Engineer: The surface this nanobody covers is mostly beta strand, with an adjoining loop, on a DUF5666 domain-containing protein from a Vulcanimicrobiota bacterium.

The target sequence is: MKRSFFLLSAMLALAPSALWAHPSHTLSFSGRLVGIHYQQPSIDVRVGAKTLEVRVTPNTSIQRSGVFATLASLRLGDRVEVLAARSGKMLVAQSISAH

The starting nanobody is: QVQLVESGGGLVQAGGSLRLSCAASGYTSSIHFMGWYRQAPGKERELVAGIFMRFGSTYYADSVKGRFTISRDNAKNTVYLQMNSLKPEDTAVYYCAALLDVLEGGSYWGQGTQVTVSS

Co-folded model of the target and the binder:
């Protein structure tokens, strides 16, 4: 089947929840950690020319150099790999792996 | 374009093991993350386990930690999910997914393989 996931992500969020676990709601990217916002909480990741803000939740898996970590263990300038889900206008981190 | 070929599903008794395989072909150098999602009847599709292709960092859902292990063979662009100590609640259709970097956009999915764990 062809890649159609951007088209599906443009569809209304009212589709059945089983269909909305579909990849059109999940994003993967890497970049540099340029901001950490403890009160949100969230991080800012520079990806190419853009900066993406990603919300951190209690369910977010955080690792540093392959070891489980917390938001407090991350450092500005870290290279991070992020798996996130779109929730409205926000990206919500499922996994953050810093190096 | 990326194509995914899944194998390894089946019927197994509780406490048993299965190994799922997902071979990727095509523009595989663009793949940033590969993983397994599962969907049980009446439930949302959930991420089970995955691996970031550059540094090999892994993710596991809490419900499978210590029982499932994801691994890869980079020479063959293949990821494996070793599922040990299977429980009836692991019964689901398991889908392999390959996510490209957000700058390239897009993702690819296998057609799914049924895993059934009988008590």
């Amino acid at each position: 089947m062809k890649r159609s996931f951007f088209l599906l992500s443009a569809m209304l969020a009212l589709a059945p929840s089983a269909l909305w676990a579909h990849p059109s709601h999940t994003l993967s990217f890497s970049g540099r950690l340029v901001g950490i916002h403890y009160q949100q909480p969230s991080i800012d990741v520079r990806v190419g020319a853009k900066t993406l803000e990603v919300r951190v939740t209690p369910n977010t898996s955080i690792q540093r150099s392959g070891v489980f970590a917390t938001l407090a263990s991350l450092r500005l300038g870290d290279r991070v790999e992020v798996l996130a889900a779109r929730s409205g206008k926000m990206l919500v981190a499922q996994s953050i792996s810093a190096h | 374009q990326v194509q995914l070929v899944e194998s390894g599903g089946g019927l197994v008794q509780a406490g048993g093991s299965l190994r799922l395989s997902c071979a990727a072909s095509g523009y595989t150098s663009s793949i940033h993350f590969m993983g397994w999602y599962r969907q049980a009847p009446g439930k949302e599709r959930e991420l089970v386990a995955g691996i970031f292709m550059r540094f090999g960092s892994t993710y596991y859902a809490d419900s499978v930690k210590g029982r499932f292990t994801i691994s890869r063979d980079n020479a063959k662009n293949t990821v494996y999910l070793q599922m040990n100590s299977l429980k009836p609640e692991d019964t689901a259709v398991y889908y392999c997914a390959a996510l490209l970097d957000v700058l390239e956009g897009g993702s690819y999915w296998g057609q799914g393989t049924q895993v059934t764990v009988s008590s």

Analyst: Every structure here is computed, and each effect on binding is a judgment from a model's scoring of the interface, with nothing measured. Numbering is sequential along each chain, without an antibody scheme. Each trial is compared with the parent sequence, the best design up to that point.

Engineer: The first trial changes His32 to Tyr in CDR1 and Thr58 to Ser in CDR2. His32 hydrogen-bonds to target Ser28 and touches Phe29 and Glu81, while the Thr58 backbone bonds to target Gln63. What happens?

Analyst: Predicted affinity decreases sharply, and the nanobody has no reliable placement. Tyrosine may be too bulky here, but the two substitutions cannot be separated.

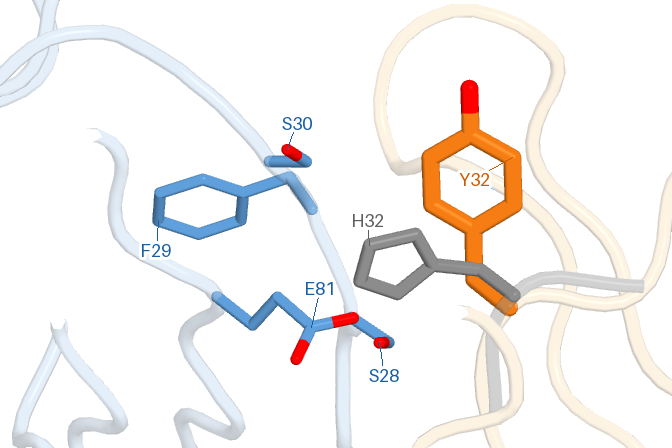
His32 to Tyr near target Ser28, Phe29 and Glu81, with the old side chain gray, the new one orange and target residues blue. In every panel, a dashed line is a polar contact in that particular model; the text goes by what most predictions agree on, which may be fewer bonds.

Engineer: What about Phe55 to His with Tyr59 to Arg? Phe55 lies against target Arg79, Glu81 and His99, and Tyr59 against target Ser61 and Ser95.

Analyst: This variant is predicted to bind more weakly. The pose shifts, and Arg59 hydrogen-bonds to target Ser95 and Ser97, but His55 only grazes the surface. The new bonds apparently do not repay the lost packing.

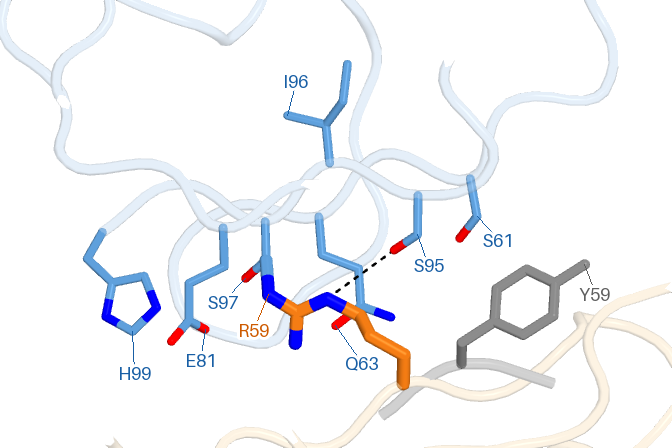
Tyr59 to Arg beside target Ser61, Ser95 and Ser97.

Engineer: In CDR3, Ser107 touches target Phe5. How does Ser107 to Met fare?

Analyst: Predicted affinity increases, so Met107 enters the parent sequence. It rests on target Thr26, and binder Leu99 gains contact with target Leu27. The longer nonpolar side chain probably helps seat CDR3 against this strand.

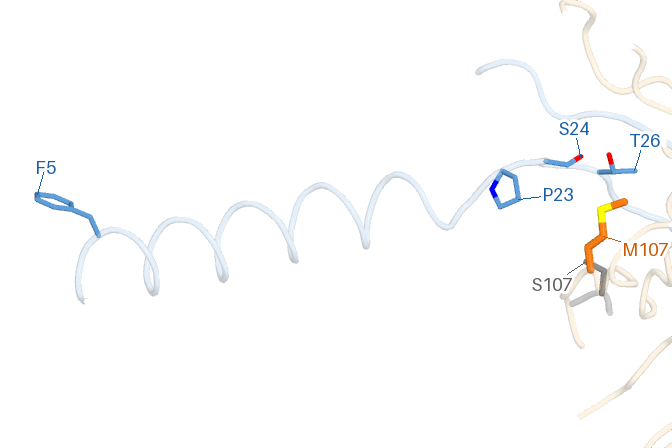
Ser107 to Met with target Phe5, Pro23 and Thr26.

Engineer: Next come His32 to Gln and Phe55 to Lys. His32 contacts target Ser28 and Phe29, and Phe55 covers target Arg79, Glu81 and His99.

Analyst: The pair is far inferior by the score. Gln32 keeps the packing but lacks the hydrogen bond to target Ser28. Lys55 loses target Arg79, possibly through charge repulsion, and binder Phe52 and Ser57 also lose contacts.

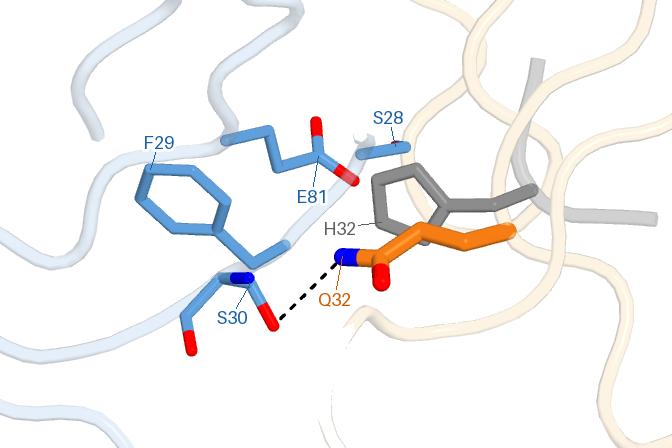
His32 to Gln beside target Ser28 and Phe29.

Engineer: And Ser57 to Thr with Asp101 to Gly? Ser57 hydrogen-bonds to target Glu81, Ser97 and His99, while Asp101 only brushes target Ser28 through Ser30.

Analyst: Together they are expected to enhance affinity, and both are kept. Thr57 packs against and bonds to target Ser97, and Gly101 takes over from binder Val102 in pairing with the backbone of target Ser28. The added methyl group or glycine's flexibility could be responsible.

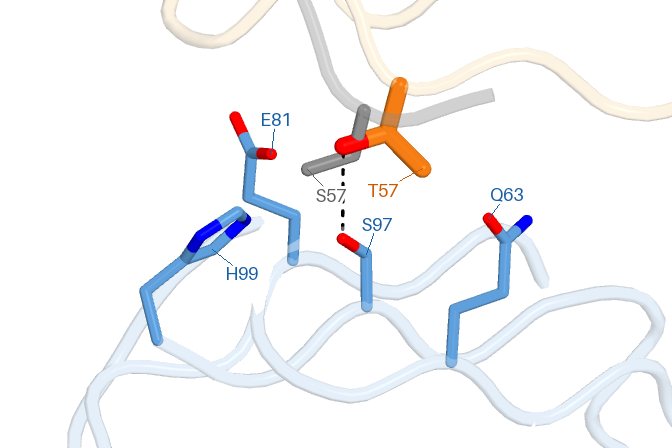
Ser57 to Thr among target Gln63, Glu81, Ser97 and His99.

Engineer: Suppose Phe55 to Tyr accompanies three reversions: Thr57 to Ser, Gly101 to Asp and Met107 to Ser. Their current target partners include Arg79, Ser97, Ser28 and Thr26, respectively.

Analyst: Predicted affinity decreases greatly. In a shifted pose, Tyr55 bonds to target Arg79, but Ser57 trades target Ser97 for Glu81, Asp101 loses the backbone bond and Ser107 has no stable partner. Undoing the earlier gains may explain much of this, so tyrosine's own effect is unclear.

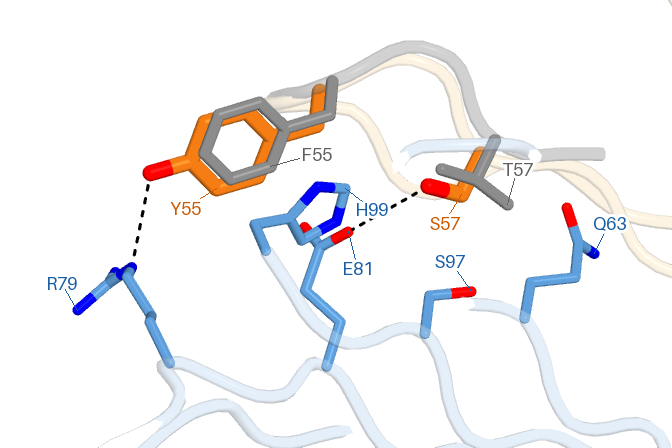
Phe55 to Tyr and Thr57 to Ser near target Arg79, Glu81 and Ser97.

Engineer: What does His32 to Asn do alone? The histidine still bonds to target Ser28 and leans on Phe29.

Analyst: It is expected to reduce affinity. Asn32 hardly reaches the strand, binder Gly101 loses its backbone bond, and binder Leu103 leaves target Phe29. In this parent sequence, the smaller side chain seems to loosen the neighboring CDR3 contacts too.

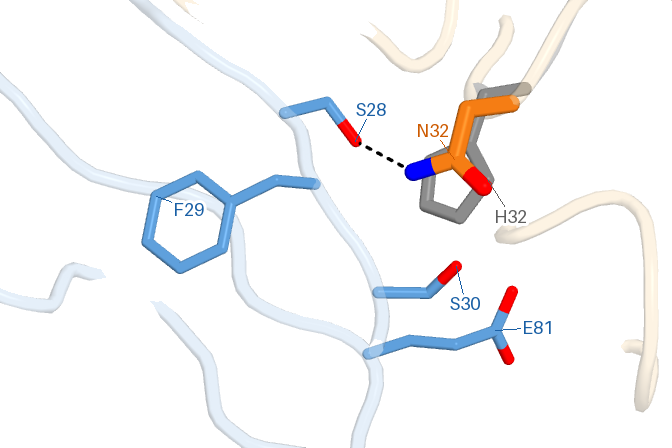
His32 to Asn near target Ser28, Phe29, Ser30 and Glu81.

Engineer: Another trial pairs Phe55 to Gly with Leu99 to Ile. Phe55 sits over target Arg79, Glu81 and His99, and Leu99 meets target Ser28.

Analyst: The result is inferior by the score. The Gly55 backbone bonds to target Glu81 and Ile99 spans target Thr26 through Ser28, but the pose moves and binder Arg54, Gly101 and Leu103 lose contacts. Those losses may outweigh the gains.

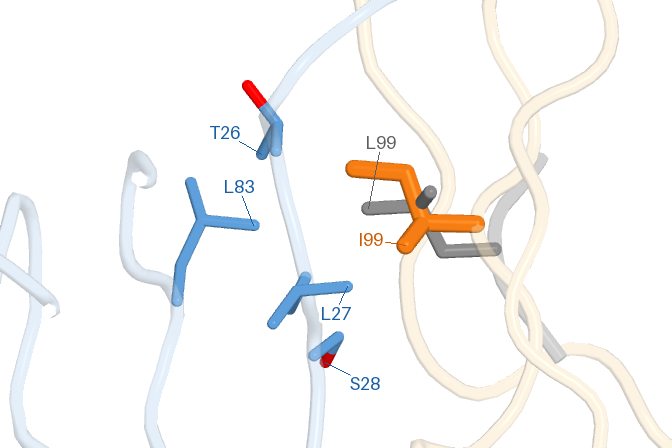
Leu99 to Ile beside target Thr26, Leu27, Ser28 and Leu83.

Engineer: How about Leu99 to Asn and Gly101 to Ile? Both old residues contact target Ser28, the glycine through its backbone.

Analyst: Weaker binding is predicted. Asn99 hydrogen-bonds to target Ser28, but Ile101 finds no lasting contact, the nanobody shifts, and binder His32 loses its bond. A branched residue at 101 may hinder the backbone shape that glycine allows.

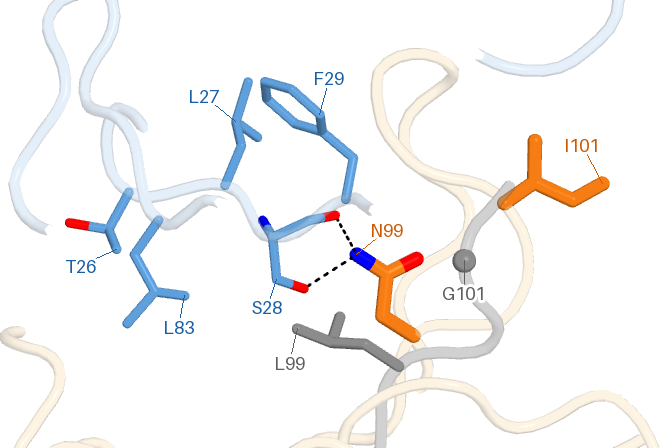
Leu99 to Asn and Gly101 to Ile along target Thr26 through Phe29.

Engineer: Now take Arg54 to Tyr, Leu99 to Arg, Gly101 to Ser and Leu103 to Pro. Arg54 touches target Arg79 despite their like charges, Leu99 and Gly101 meet target Ser28, and Leu103 contacts target Phe29 and Leu52.

Analyst: Predicted affinity decreases steeply, with no dependable pose to inspect. Crowding a charge into position 99 or stiffening the loop with proline could contribute, but neither is isolated.

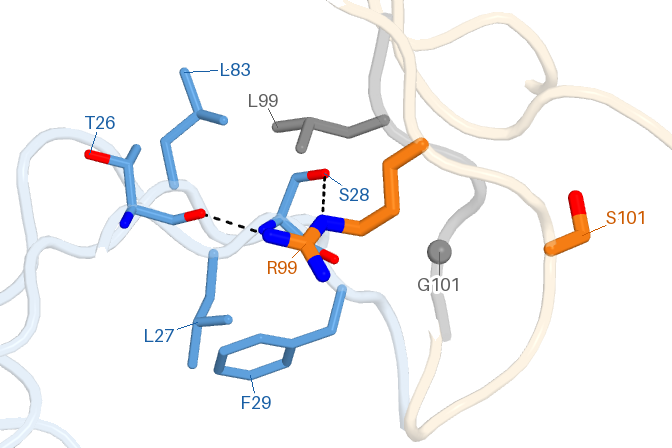
Leu99 to Arg and Gly101 to Ser near target Leu27, Ser28 and Leu83.

Engineer: What follows from His32 to Arg and Phe55 to Asn? The old rings lie on target Ser28 and Phe29, and on target Arg79, Glu81 and His99, respectively.

Analyst: The design is predicted to bind much more weakly, and its position on the target is uncertain. Arginine may be too long for position 32, though there are no contacts to confirm it.

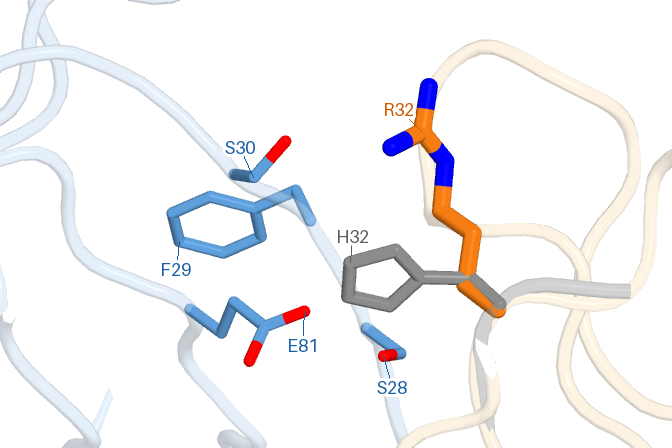
His32 to Arg, overlaid on the parent sequence's pose, near target Ser28 and Phe29.

Engineer: Within CDR3, consider Leu99 to Ile, Leu100 to Tyr, Leu103 to Gly and Met107 to Pro. Leu99 touches target Ser28, Leu100 has no regular partner, Leu103 meets target Phe29 and Leu52, and Met107 meets target Pro23 and Thr26.

Analyst: This set is superior by the score, and all four carry forward. Ile99 contacts target Thr26 through Ser28 plus Leu83, Tyr100 pairs backbones with target Ser28, and Pro107 rests on target Ser24. Gly103 makes no stable contact. The loop probably fits the strand better as a whole, with no single substitution earning the credit.

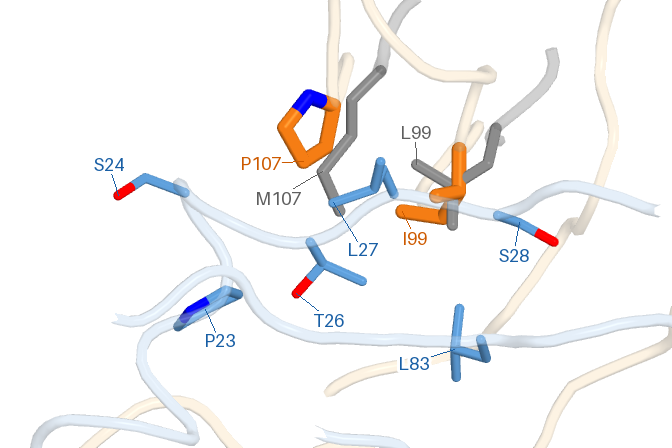
Leu99 to Ile and Met107 to Pro with target Ser24, Thr26, Ser28 and Leu83.

Engineer: Binder Phe33 sits against target Leu83. What does Phe33 to Trp do?

Analyst: It is expected to reduce affinity greatly. Trp33 still touches target Leu83, but binder Ile99 loses that contact and binder Tyr100 loses its backbone bond. The larger ring likely crowds CDR3 out of position.

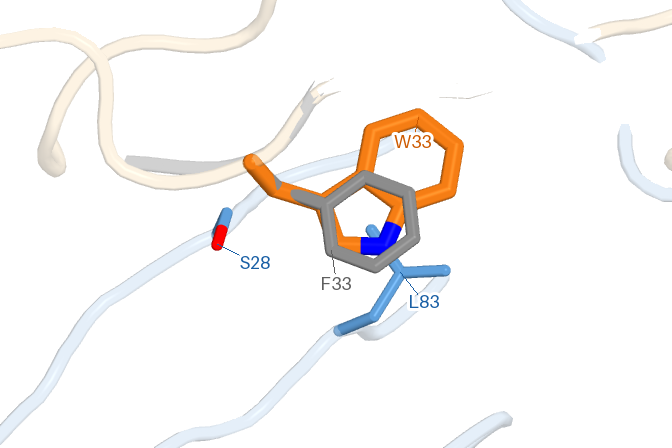
Phe33 to Trp beside target Ser28 and Leu83.

Engineer: And Phe33 to Tyr with Gly101 to Tyr, where the old residues contact target Leu83 and the Ser28 backbone, respectively?

Analyst: Much weaker binding is predicted. Tyr33 retains target Leu83, and Tyr101 reaches target Phe29, Ser30 and Val47. However, the backbone pairing with target Ser28 passes from binder Tyr100 and Gly101 to Val102, suggesting that added bulk at either position realigns the loop.

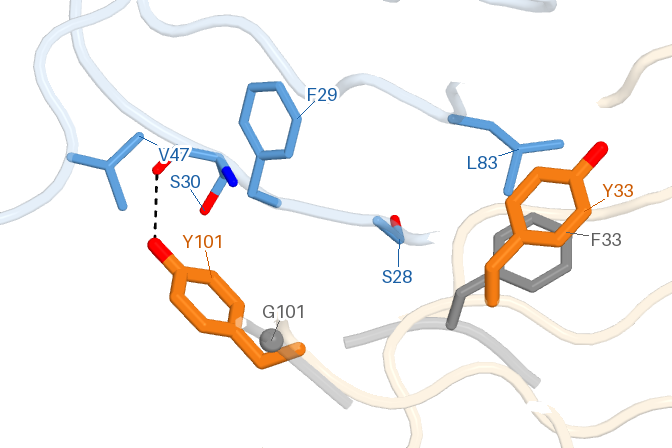
Gly101 to Tyr and Phe33 to Tyr with target Phe29, Ser30, Val47 and Leu83.

Engineer: In CDR2, what about Met53 to Gly and Phe55 to Leu? Met53 skims target Glu81, while Phe55 covers it along with target Arg79 and His99.

Analyst: The variant is far inferior by the score and cannot be placed with confidence. Glycine at 53 might make the loop too flexible, but the contacts offer no explanation.

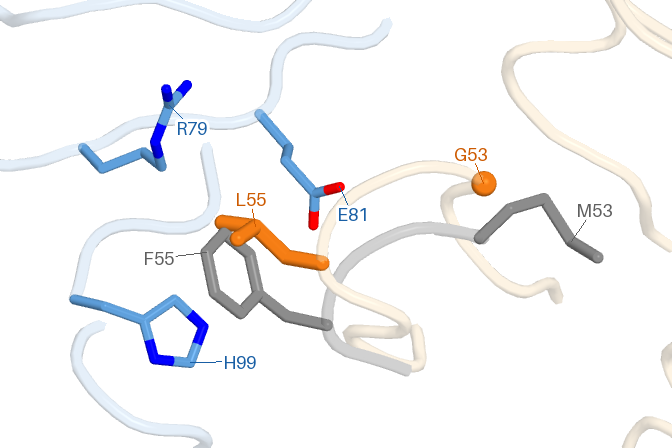
Phe55 to Leu and Met53 to Gly near target Arg79, Glu81 and His99.

Engineer: Binder Gly105 has no consistent contact with the target. How does Gly105 to Ser compare?

Analyst: Predicted affinity is essentially unchanged, and the parent sequence keeps glycine. Ser105 also lacks a stable partner, which probably explains the tolerance.

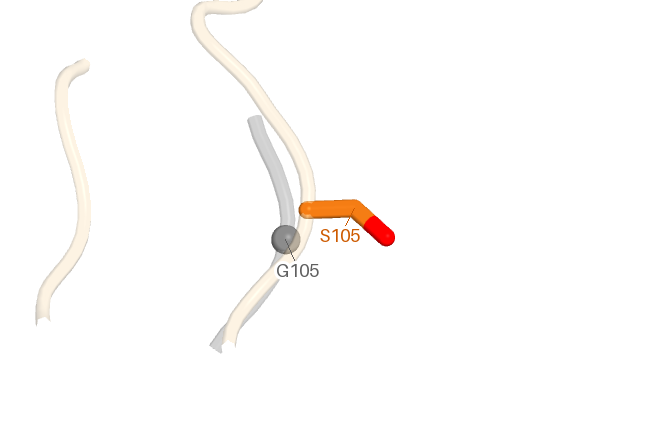
Gly105 to Ser, with no target residue close enough to show.

Engineer: Then there is His32 to Asn with Phe55 to Gly. His32 now touches target Ser28 and Phe29 without a hydrogen bond, and Phe55 still covers target Arg79, Glu81 and His99.

Analyst: The pair is predicted to bind more tightly and joins the parent sequence. Asn32 bonds to the backbone of target Ser28, the Gly55 backbone bonds to target Glu81, and binder Thr57 gains target Gln63 while losing His99. Each substitution appeared earlier in an inferior variant, so the benefit may depend on their pairing or on the remodelled CDR3.

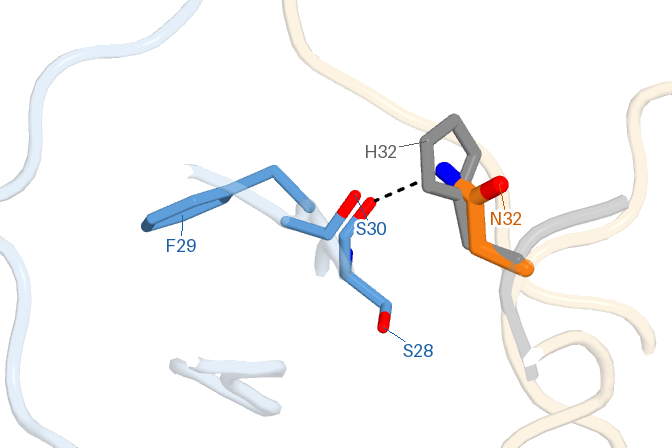
His32 to Asn beside target Ser28, Phe29 and Ser30.

Engineer: What of Phe33 to Arg, Ile99 to Val, Gly101 to Asn and Pro107 to Leu? Phe33 and Ile99 share target Leu83, Ile99 also spans target Thr26 through Ser28, Gly101 grazes that strand, and Pro107 touches target Ser24 and Thr26.

Analyst: Predicted affinity decreases markedly, and no trustworthy pose emerges. Placing a charge against target Leu83 while trimming its other nonpolar partner is a plausible cause, though any of the four could matter.

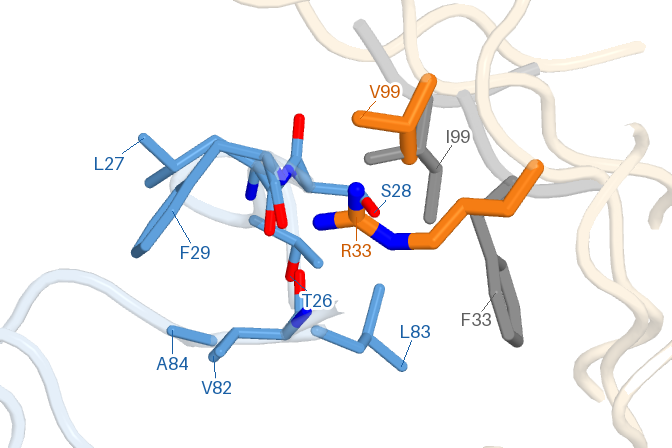
Phe33 to Arg and Ile99 to Val, overlaid on the parent sequence's pose, near target Thr26, Ser28 and Leu83.

Engineer: Which design is best overall?

Analyst: The one carrying Asn32, Gly55, Thr57, Ile99, Tyr100, Gly101, Gly103 and Pro107. It is far superior to the start by the score, and its interface is confidently predicted.

Its sequence is: QVQLVESGGGLVQAGGSLRLSCAASGYTSSINFMGWYRQAPGKERELVAGIFMRGGTTYYADSVKGRFTISRDNAKNTVYLQMNSLKPEDTAVYYCAAIYGVGEGGPYWGQGTQVTVSS

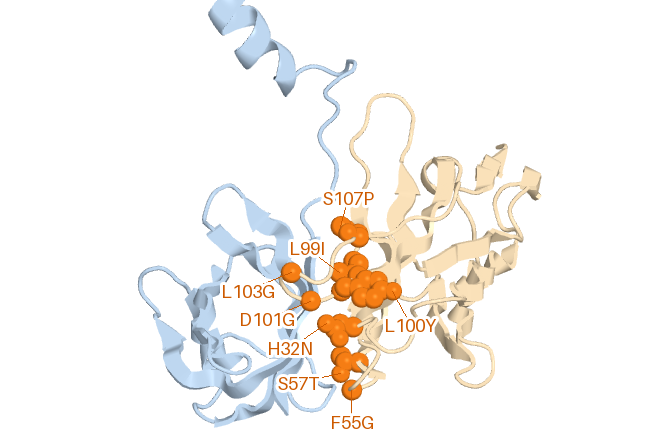
The final complex, with the target pale blue, the binder pale orange and side chains that differ from the start as orange spheres.

Engineer: So what does this target want from a binder?

Analyst: The predictions favor hydrogen bonds to the exposed backbone of target Ser28, supplied by a compact amide at binder position 32 and the main chain at 100. Beside these, they favor closely fitted nonpolar side chains, Phe33 and Ile99, over target Leu83.

In CDR2, the favored arrangement has aromatic Phe52 across target Glu81 through Leu83, Ser95 and Ser97, a small hydroxyl-bearing Thr57 on target Ser97, and backbone bonds from Gly55 and Thr58 to target Glu81 and Gln63. Nonpolar Met or Pro at 107 suits the stretch around target Thr26, while framework Tyr37, Arg45 and Trp109 surround target Pro23. Phe52 and those framework residues are never varied, so their roles rest on modelled contacts alone.

The predictions disfavor enlarging Phe33 and, less certainly because the substitutions come in groups, a charge at 33 or 99, long or bulky residues at 32, and replacing Gly101. They favor Asn32 and Gly55 together alongside the remodelled CDR3, so neither should be assumed to help in another setting.